# Reshaping a minibinder for a ferritin family protein

The starting design is a 65-residue, two-helix minibinder against a ferritin family protein from a Gammaproteobacteria bacterium.

Target: MIKPESIEDLETFLALAYLLEIESSDRYSELADNMKVHNDPEVEKLFRKLSEYSGKHASEIIEHAEGMVLPNVASWDFEWQSPEGPETTAFDFIEYQITPERVLELALHNEIRGHEFYANIAKKSPSPEIRKLAAEFSDEESEHVKLLEQWIAEMAQNKASTRDDLDPPNMPE

Starting design: GMTIEELLIKILFLLKRIDRRLGAAEKFPGTPPEDKEIIKELIEIAKKAIEEVEKALEEVRKEQQ

Predicted starting complex, target first:
Amino acid sequence: MIKPESIEDLETFLALAYLLEIESSDRYSELADNMKVHNDPEVEKLFRKLSEYSGKHASEIIEHAEGMVLPNVASWDFEWQSPEGPETTAFDFIEYQITPERVLELALHNEIRGHEFYANIAKKSPSPEIRKLAAEFSDEESEHVKLLEQWIAEMAQNKASTRDDLDPPNMPE
Amino acid sequence: GMTIEELLIKILFLLKRIDRRLGAAEKFPGTPPEDKEIIKELIEIAKKAIEEVEKALEEVRKEQQ
């Protein structure tokens, strides 16, 4: 397990951040594909957007890494708490009845983990440069957490009110 | 067992995962230039396989009627 206080060089931070963002983008694309198969276009569209956001973060990391050779790092050396690990997700698409509520909770969990990854580094890295960059990424991730909390709250409200035709909250662009 | 349609969907999801991971590896700033060339070739193979599976899936869905 790589601890946030042990992340001392920019190249290591960028490699871990890139891997985090790529895994998030992949997970969101797979969940979007699953929602397409189950004909849930509203939630599919949300996950396409979240995949795009993670992809943009990965591109920003590549820009920061211009001229660098990043090390290979194991992304699983930080605490991974999701019950929907990569292996499980790949084999669950057809055999499980995934509800919109469950996929929104999976996305929220993933965004909270991304936020905590960056927030912990922002507090604990010995490098002022890394702390500043991690704080910027942490702020971006916290907006995704708020968005998903809004979607979950709206979905719970619609379920309790039985037949409201409420639109989902607007997604940031 | 698994139907042919379900199997094709599973294969399609796995191929798309491979395609995305190859793309990430190709863009990763730690990837040697000679490996990037090999990865680009593999990406083209994956994209062609995805296309073929999508066509097969389309044909299976037509025959269900």

All structures and outcomes here are computed predictions, not experimental measurements.

The binder's first helix lies along the target, with Lys10, Arg17, Arg20 and Arg21 forming salt bridges to acidic side chains. In the following loop, Phe28 and Pro29 rest on a nonpolar patch around target Leu70. Each variant is compared with its parent, the best design so far.

## 1. Pro29→Phe

Q: Loop residue Pro29 touches target Ile62, Ala65 and Leu70. What does phenylalanine do here?

A: It is predicted to destabilize the complex and is dropped. No reliable pose emerges, but proline's compact ring may shape the loop to fit this patch.

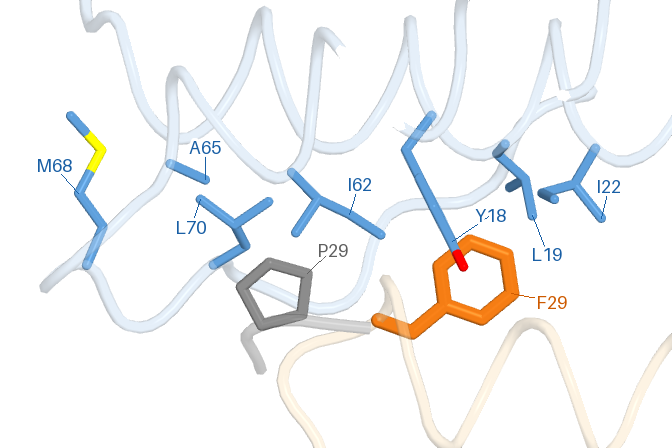
Pro29→Phe laid onto the parent's pose near target Ile62, Ala65 and Leu70, with the old side chain gray, the new orange and target residues blue. Here and below, any dashes link polar atoms that lie close in one sampled model; the discussion ignores those that don't recur across predictions.

## 2. Phe28→Tyr

Q: In the loop, Phe28 lies against target Ala15, Tyr18, Leu70 and Pro71. What comes of adding a hydroxyl?

A: The prediction is a less stable complex, so phenylalanine stays. Tyrosine keeps the other contacts but trades packing against Pro71 for a hydrogen bond to its backbone. That bond may not repay the cost of taking a hydroxyl out of water.

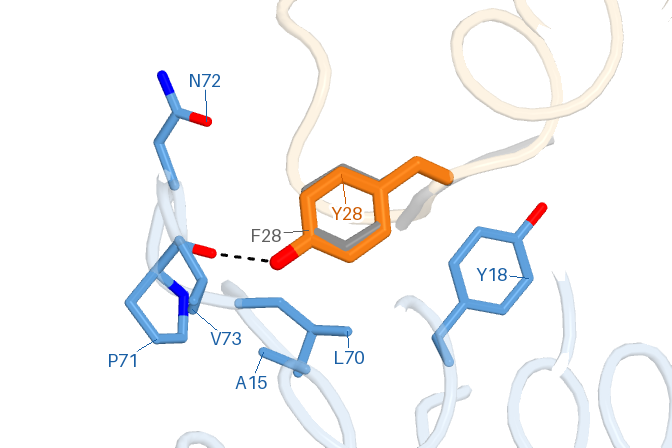
Phe28→Tyr beside target Ala15, Tyr18, Leu70 and Pro71.

## 3. Gly30→Ser

Q: The loop's Gly30 only grazes target Val69 and Leu70. How does serine fare?

A: Serine is predicted to destabilize the complex greatly and is discarded. Its placement is uncertain. Glycine allows backbone angles that other residues resist, and the loop may need them.

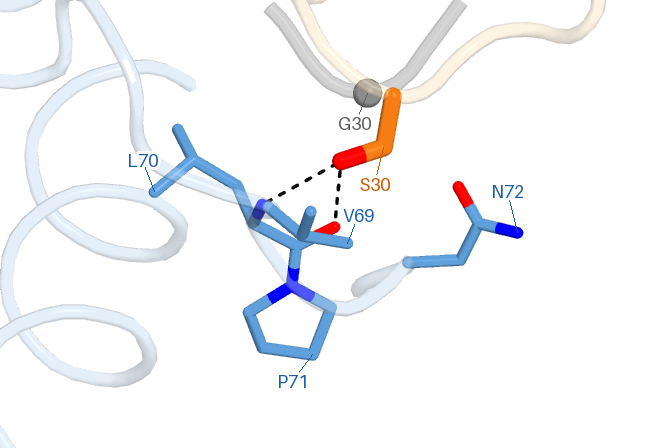
Gly30→Ser near target Val69 and Leu70.

## 4. Glu6→Asp, Phe13→Ile, Leu14→Ala, Phe28→Leu

Q: On the first helix, Glu6 and Leu14 lack steady contacts, while Phe13 meets target Asp33, Asn34 and Val37. Binder Phe28 covers the nonpolar patch. What if all four shrink?

A: A large destabilization is predicted, with no dependable pose, and the parent stands. Losing two aromatic rings could cost packing, though no single substitution can be blamed.

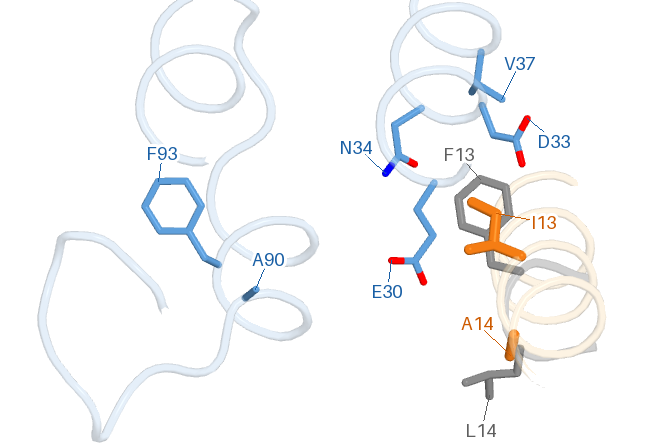
Phe13→Ile and Leu14→Ala near target Asp33, Asn34, Val37 and Ala90.

## 5. Ala24→Trp

Q: Late in the first helix, Ala24 touches target Ile22, and its backbone hydrogen-bonds to target Tyr18. What happens with tryptophan?

A: This variant is predicted to stabilize the complex and becomes the parent. Trp24 keeps the backbone bond, lies against target Tyr18, Ile22, Gly55 and Ala58, and hydrogen-bonds to target Asp26. The small Gly55 and Ala58 probably leave a hollow that the indole ring fills.

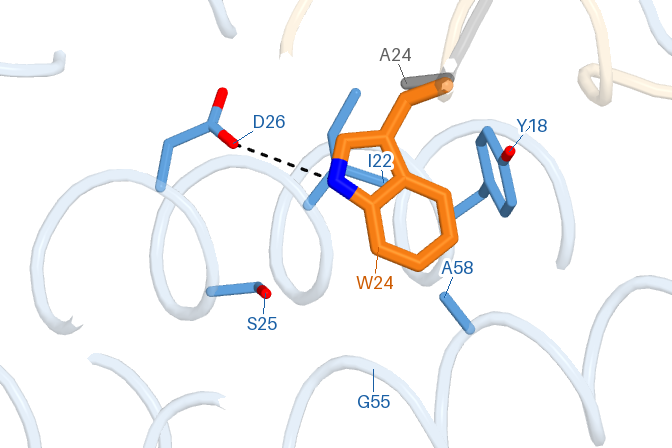
Ala24→Trp among target Tyr18, Ile22, Asp26, Gly55 and Ala58.

## 6. Trp24→Tyr

Q: Binder Trp24 reaches from target Tyr18 and Ile22 across to Gly55 and Ala58. How does another polar aromatic compare?

A: Tyrosine is predicted to destabilize the complex, so tryptophan remains. It keeps the backbone bond, touches target Ile22 and Asp26 and hydrogen-bonds to Ser25, but no longer packs against Tyr18, Gly55 or Ala58. Elsewhere, contacts form with target Thr88, Ala90 and Phe91, while binder Arg20 loses a salt bridge to target Asp33. The single ring probably fills the hollow less well.

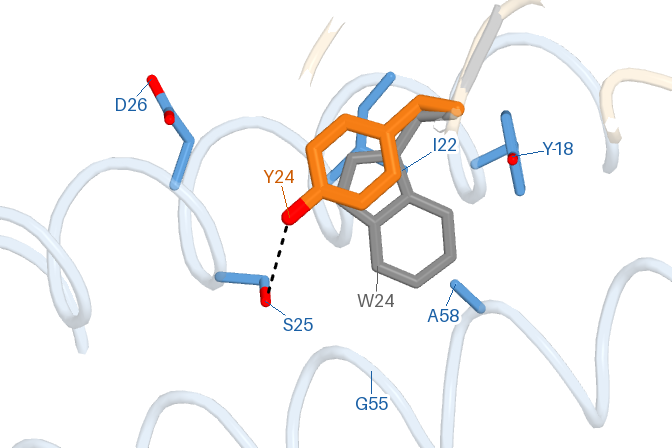
Trp24→Tyr among target Ile22, Ser25, Asp26 and Ala58.

## 7. Met2→Leu, Trp24→Tyr, Gly30→Gln, Gln64→Lys

Q: Near the binder's ends, Met2 and Gln64 have no lasting contacts. Trp24 occupies the hollow, and Gly30 skims target Val69 and Leu70. What does replacing all four do?

A: Predicted stability falls sharply, and none is kept. The pose is unresolved, but positions 24 and 30 are plausible causes, since each has been sensitive on its own.

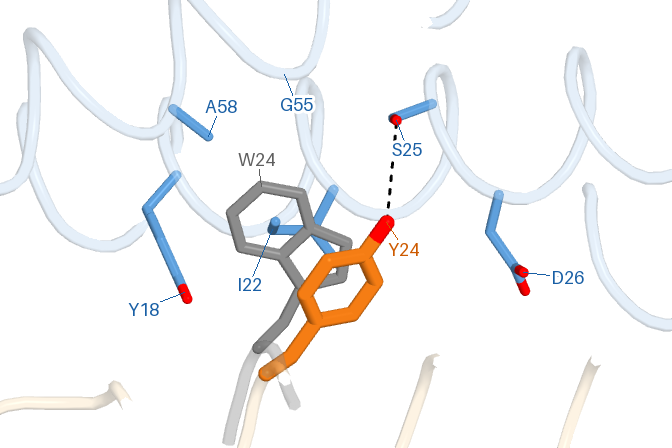
Trp24→Tyr in this combination, near target Tyr18, Ile22 and Asp26.

## 8. Met2→Leu, Glu6→Gln, Ile9→Leu, Arg21→Lys

Q: Binder Met2 and Glu6 make no steady contact. Along the first helix, Ile9 brushes target Val37 and Arg21 pairs with target Asp26. How does this set fare?

A: Together the substitutions are predicted to stabilize the complex, and all carry forward. Leu2, Gln6 and Leu9 settle against target Glu95, Ile94 and Val37, respectively. Lys21 lacks the salt bridge and sits near the target's positive Arg27, and binder Phe13 loses touch with Val37. The added packing may outweigh these costs, though no substitution is tested alone.

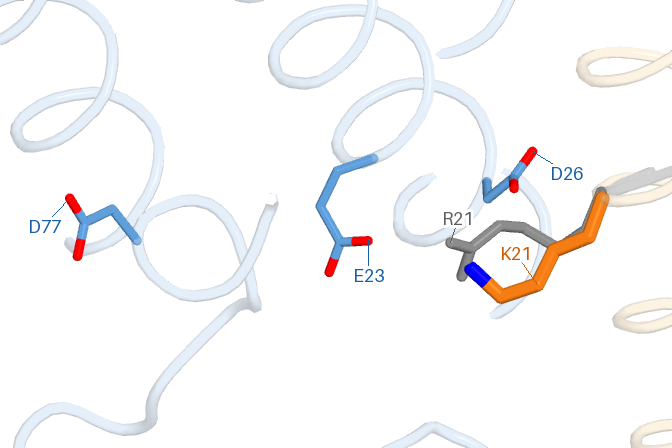
Arg21→Lys near target Glu23, Asp26 and Asp77.

## 9. Pro29→Ser

Q: Binder Pro29 still rests on target Ile62, Ala65 and Leu70. What about a small polar residue?

A: The complex is predicted to be far less stable, and proline stays. No trustworthy pose results. Serine may both loosen the loop and match the nonpolar surface poorly.

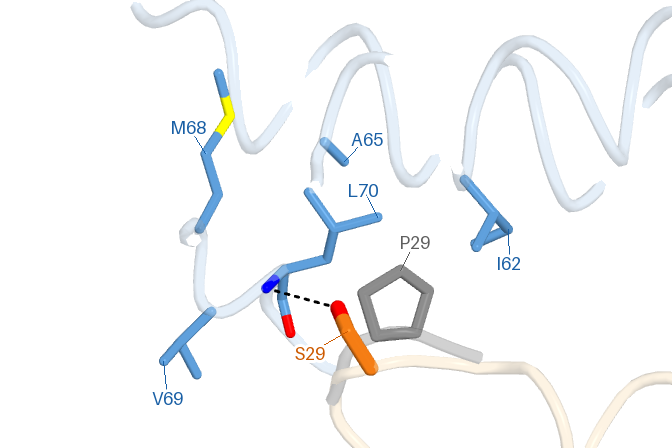
Pro29→Ser beside target Ile62, Ala65 and Leu70.

## 10. Pro29→Trp

Q: What if tryptophan takes the place of binder Pro29 against those same three nonpolar residues?

A: Strong destabilization is predicted, without a clear pose, and the variant is set aside. With large and small replacements both disfavored, proline's shape and rigidity seem to matter more than hydrophobic area.

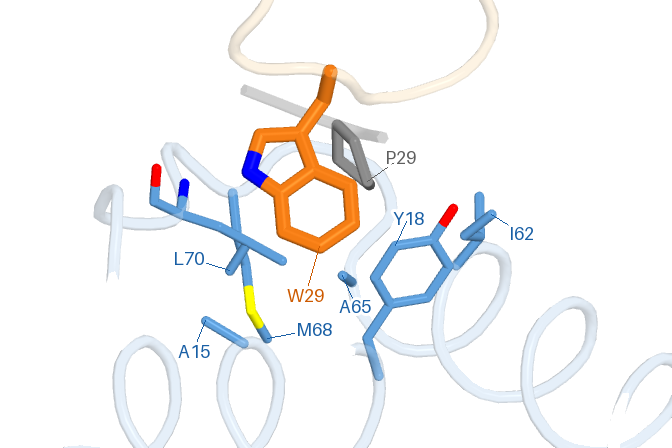
Pro29→Trp near target Tyr18, Ile62, Ala65 and Leu70.

## 11. Arg17→His, Lys21→Met, Phe28→Tyr, Pro29→Glu

Q: Binder Arg17 pairs with target Glu30 and, like Lys21, lies near target Arg27. In the loop, Phe28 touches target Tyr18 and Leu70, with Pro29 on the same patch. What follows from changing all four?

A: The set is predicted to destabilize the complex severely and is dropped. No reliable contacts are available to explain this, though losing proline and adding the previously disfavored tyrosine could both contribute.

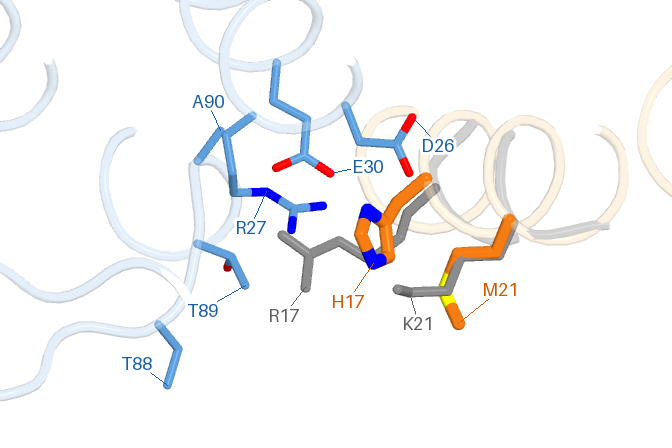
Arg17→His and Lys21→Met laid onto the parent's pose near target Asp26, Arg27 and Glu30.

## 12. Trp24→Arg

Q: Binder Trp24 contacts target Tyr18, Ile22 and Ala58 and hydrogen-bonds to the acidic Asp26. How does a positive side chain do?

A: Predicted stability drops steeply, so tryptophan is retained. The variant cannot be placed with confidence. Arginine could in principle pair with Asp26, but presumably cannot replace the broad indole surface.

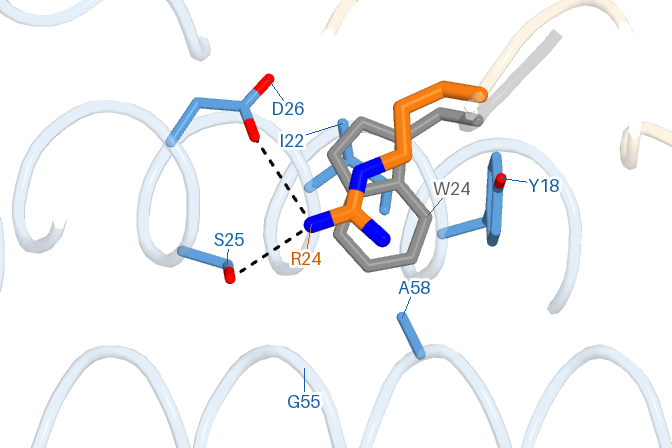
Trp24→Arg among target Tyr18, Ile22, Asp26 and Ala58.

## 13. Lys47→Asp

Q: On the binder's second helix, Lys47 has no steady target contact. What does reversing its charge do?

A: The reversal is predicted to stabilize the complex and joins the parent. Asp47 makes no steady contact either, although binder Phe13 regains target Val37. The contacts offer no direct explanation.

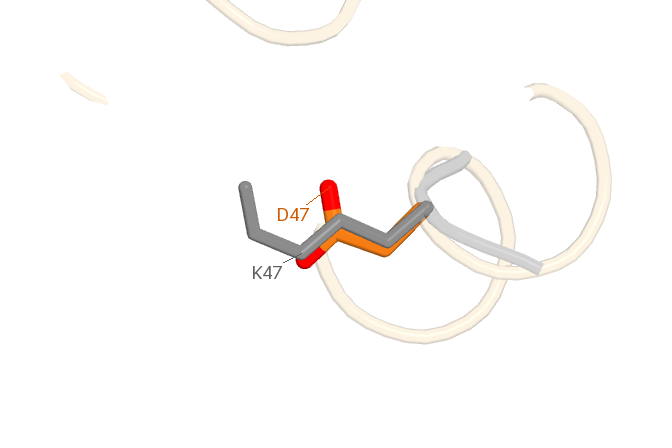
Lys47→Asp, with no target residue close enough to draw.

## 14. Gly30→Glu

Q: Binder Gly30 remains in faint contact with target Val69 and Leu70. What does glutamate bring?

A: It brings a large predicted destabilization, and glycine stays. The glutamate rests against Val69, but binder Leu2 loses target Glu95, and binder Lys10 and Phe13 lose target Asp92. A side chain here may distort the loop and shift the first helix.

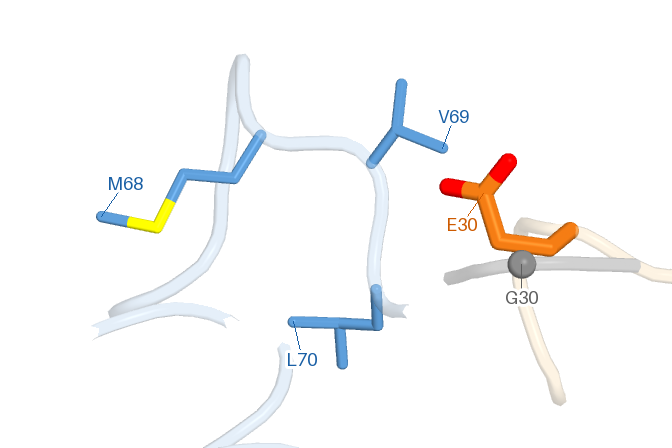
Gly30→Glu beside target Met68, Val69 and Leu70.

## 15. Leu42→Asp

Q: Leu42, on the binder's second helix, has no regular partner on the target. What if it becomes acidic?

A: Predicted stability is about unchanged, and the parent stands. Asp42 also stays off the interface, which may explain the tolerance, although binder Arg17 loses a hydrogen bond to the backbone of target Thr89.

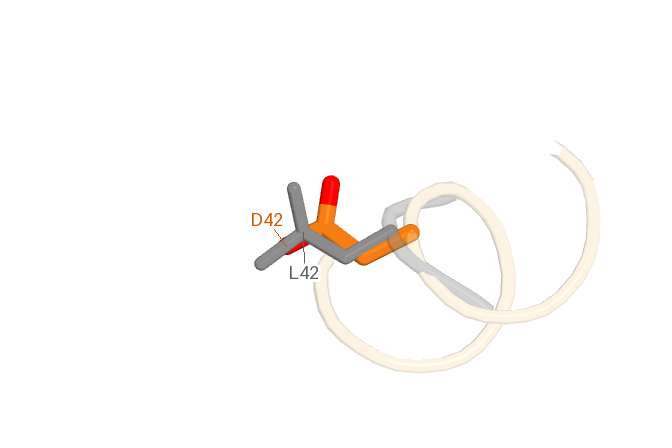
Leu42→Asp, with no target residue near enough to show.

## 16. Lys27→Val

Q: At the end of the first helix, Lys27 lightly touches target Tyr18 and Ile62. How does valine compare?

A: The substitution is predicted to be roughly neutral and is not kept. Val27 leans on Ile62, while binder Pro29 loses its backbone hydrogen bond with target Leu70, so gain and loss may cancel.

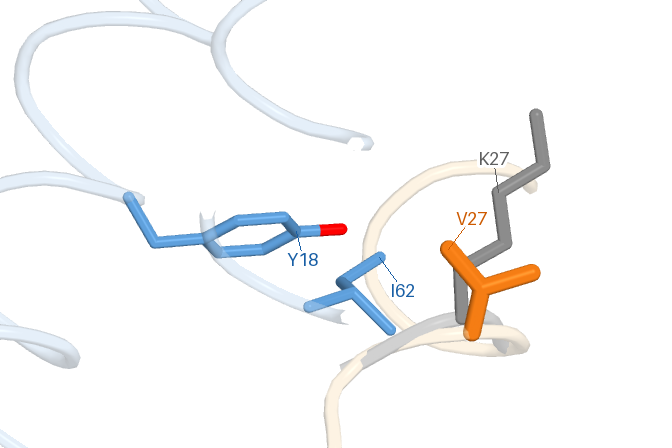
Lys27→Val beside target Tyr18 and Ile62.

## What the predictions favor

Variant 13 is the best overall, with a confidently modelled interface and a complex predicted to be far more stable than the starting one. It carries Met2→Leu, Glu6→Gln, Ile9→Leu, Arg21→Lys, Ala24→Trp and Lys47→Asp.

Final design: GLTIEQLLLKILFLLKRIDRKLGWAEKFPGTPPEDKEIIKELIEIADKAIEEVEKALEEVRKEQQ

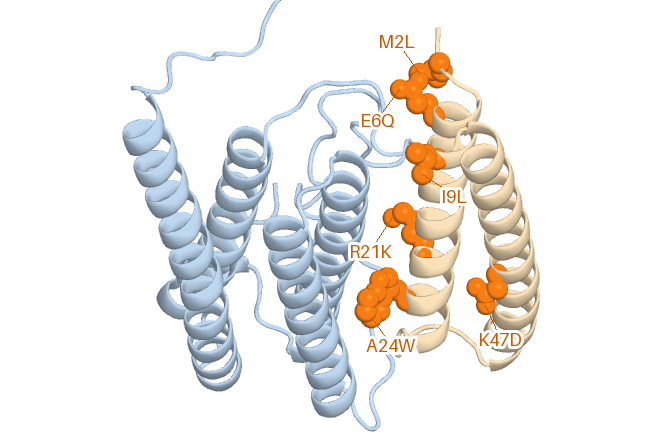
The final complex, with the target pale blue, the binder pale orange and side chains that differ from the start as orange spheres.

The predictions favor tryptophan at binder position 24, combining broad packing with a hydrogen bond to target Asp26, and a Phe28–Pro29–Gly30 loop over the nonpolar patch at target Leu70.

Binder Lys10, Lys16, Arg17 and Arg20 supply positive charge for target Asp26, Glu30, Asp33, Asp92 and Glu95. Binder Leu2, Gln6, Leu9 and Phe13 add uncharged packing around target Val37 and Ile94. Neither group is tested residue by residue.

Binder positions 27, 42 and 47 appear more tolerant. The changes to avoid, by these predictions, are a smaller ring or a positive charge at 24, a hydroxyl at 28, replacing proline at 29 and adding a side chain at 30.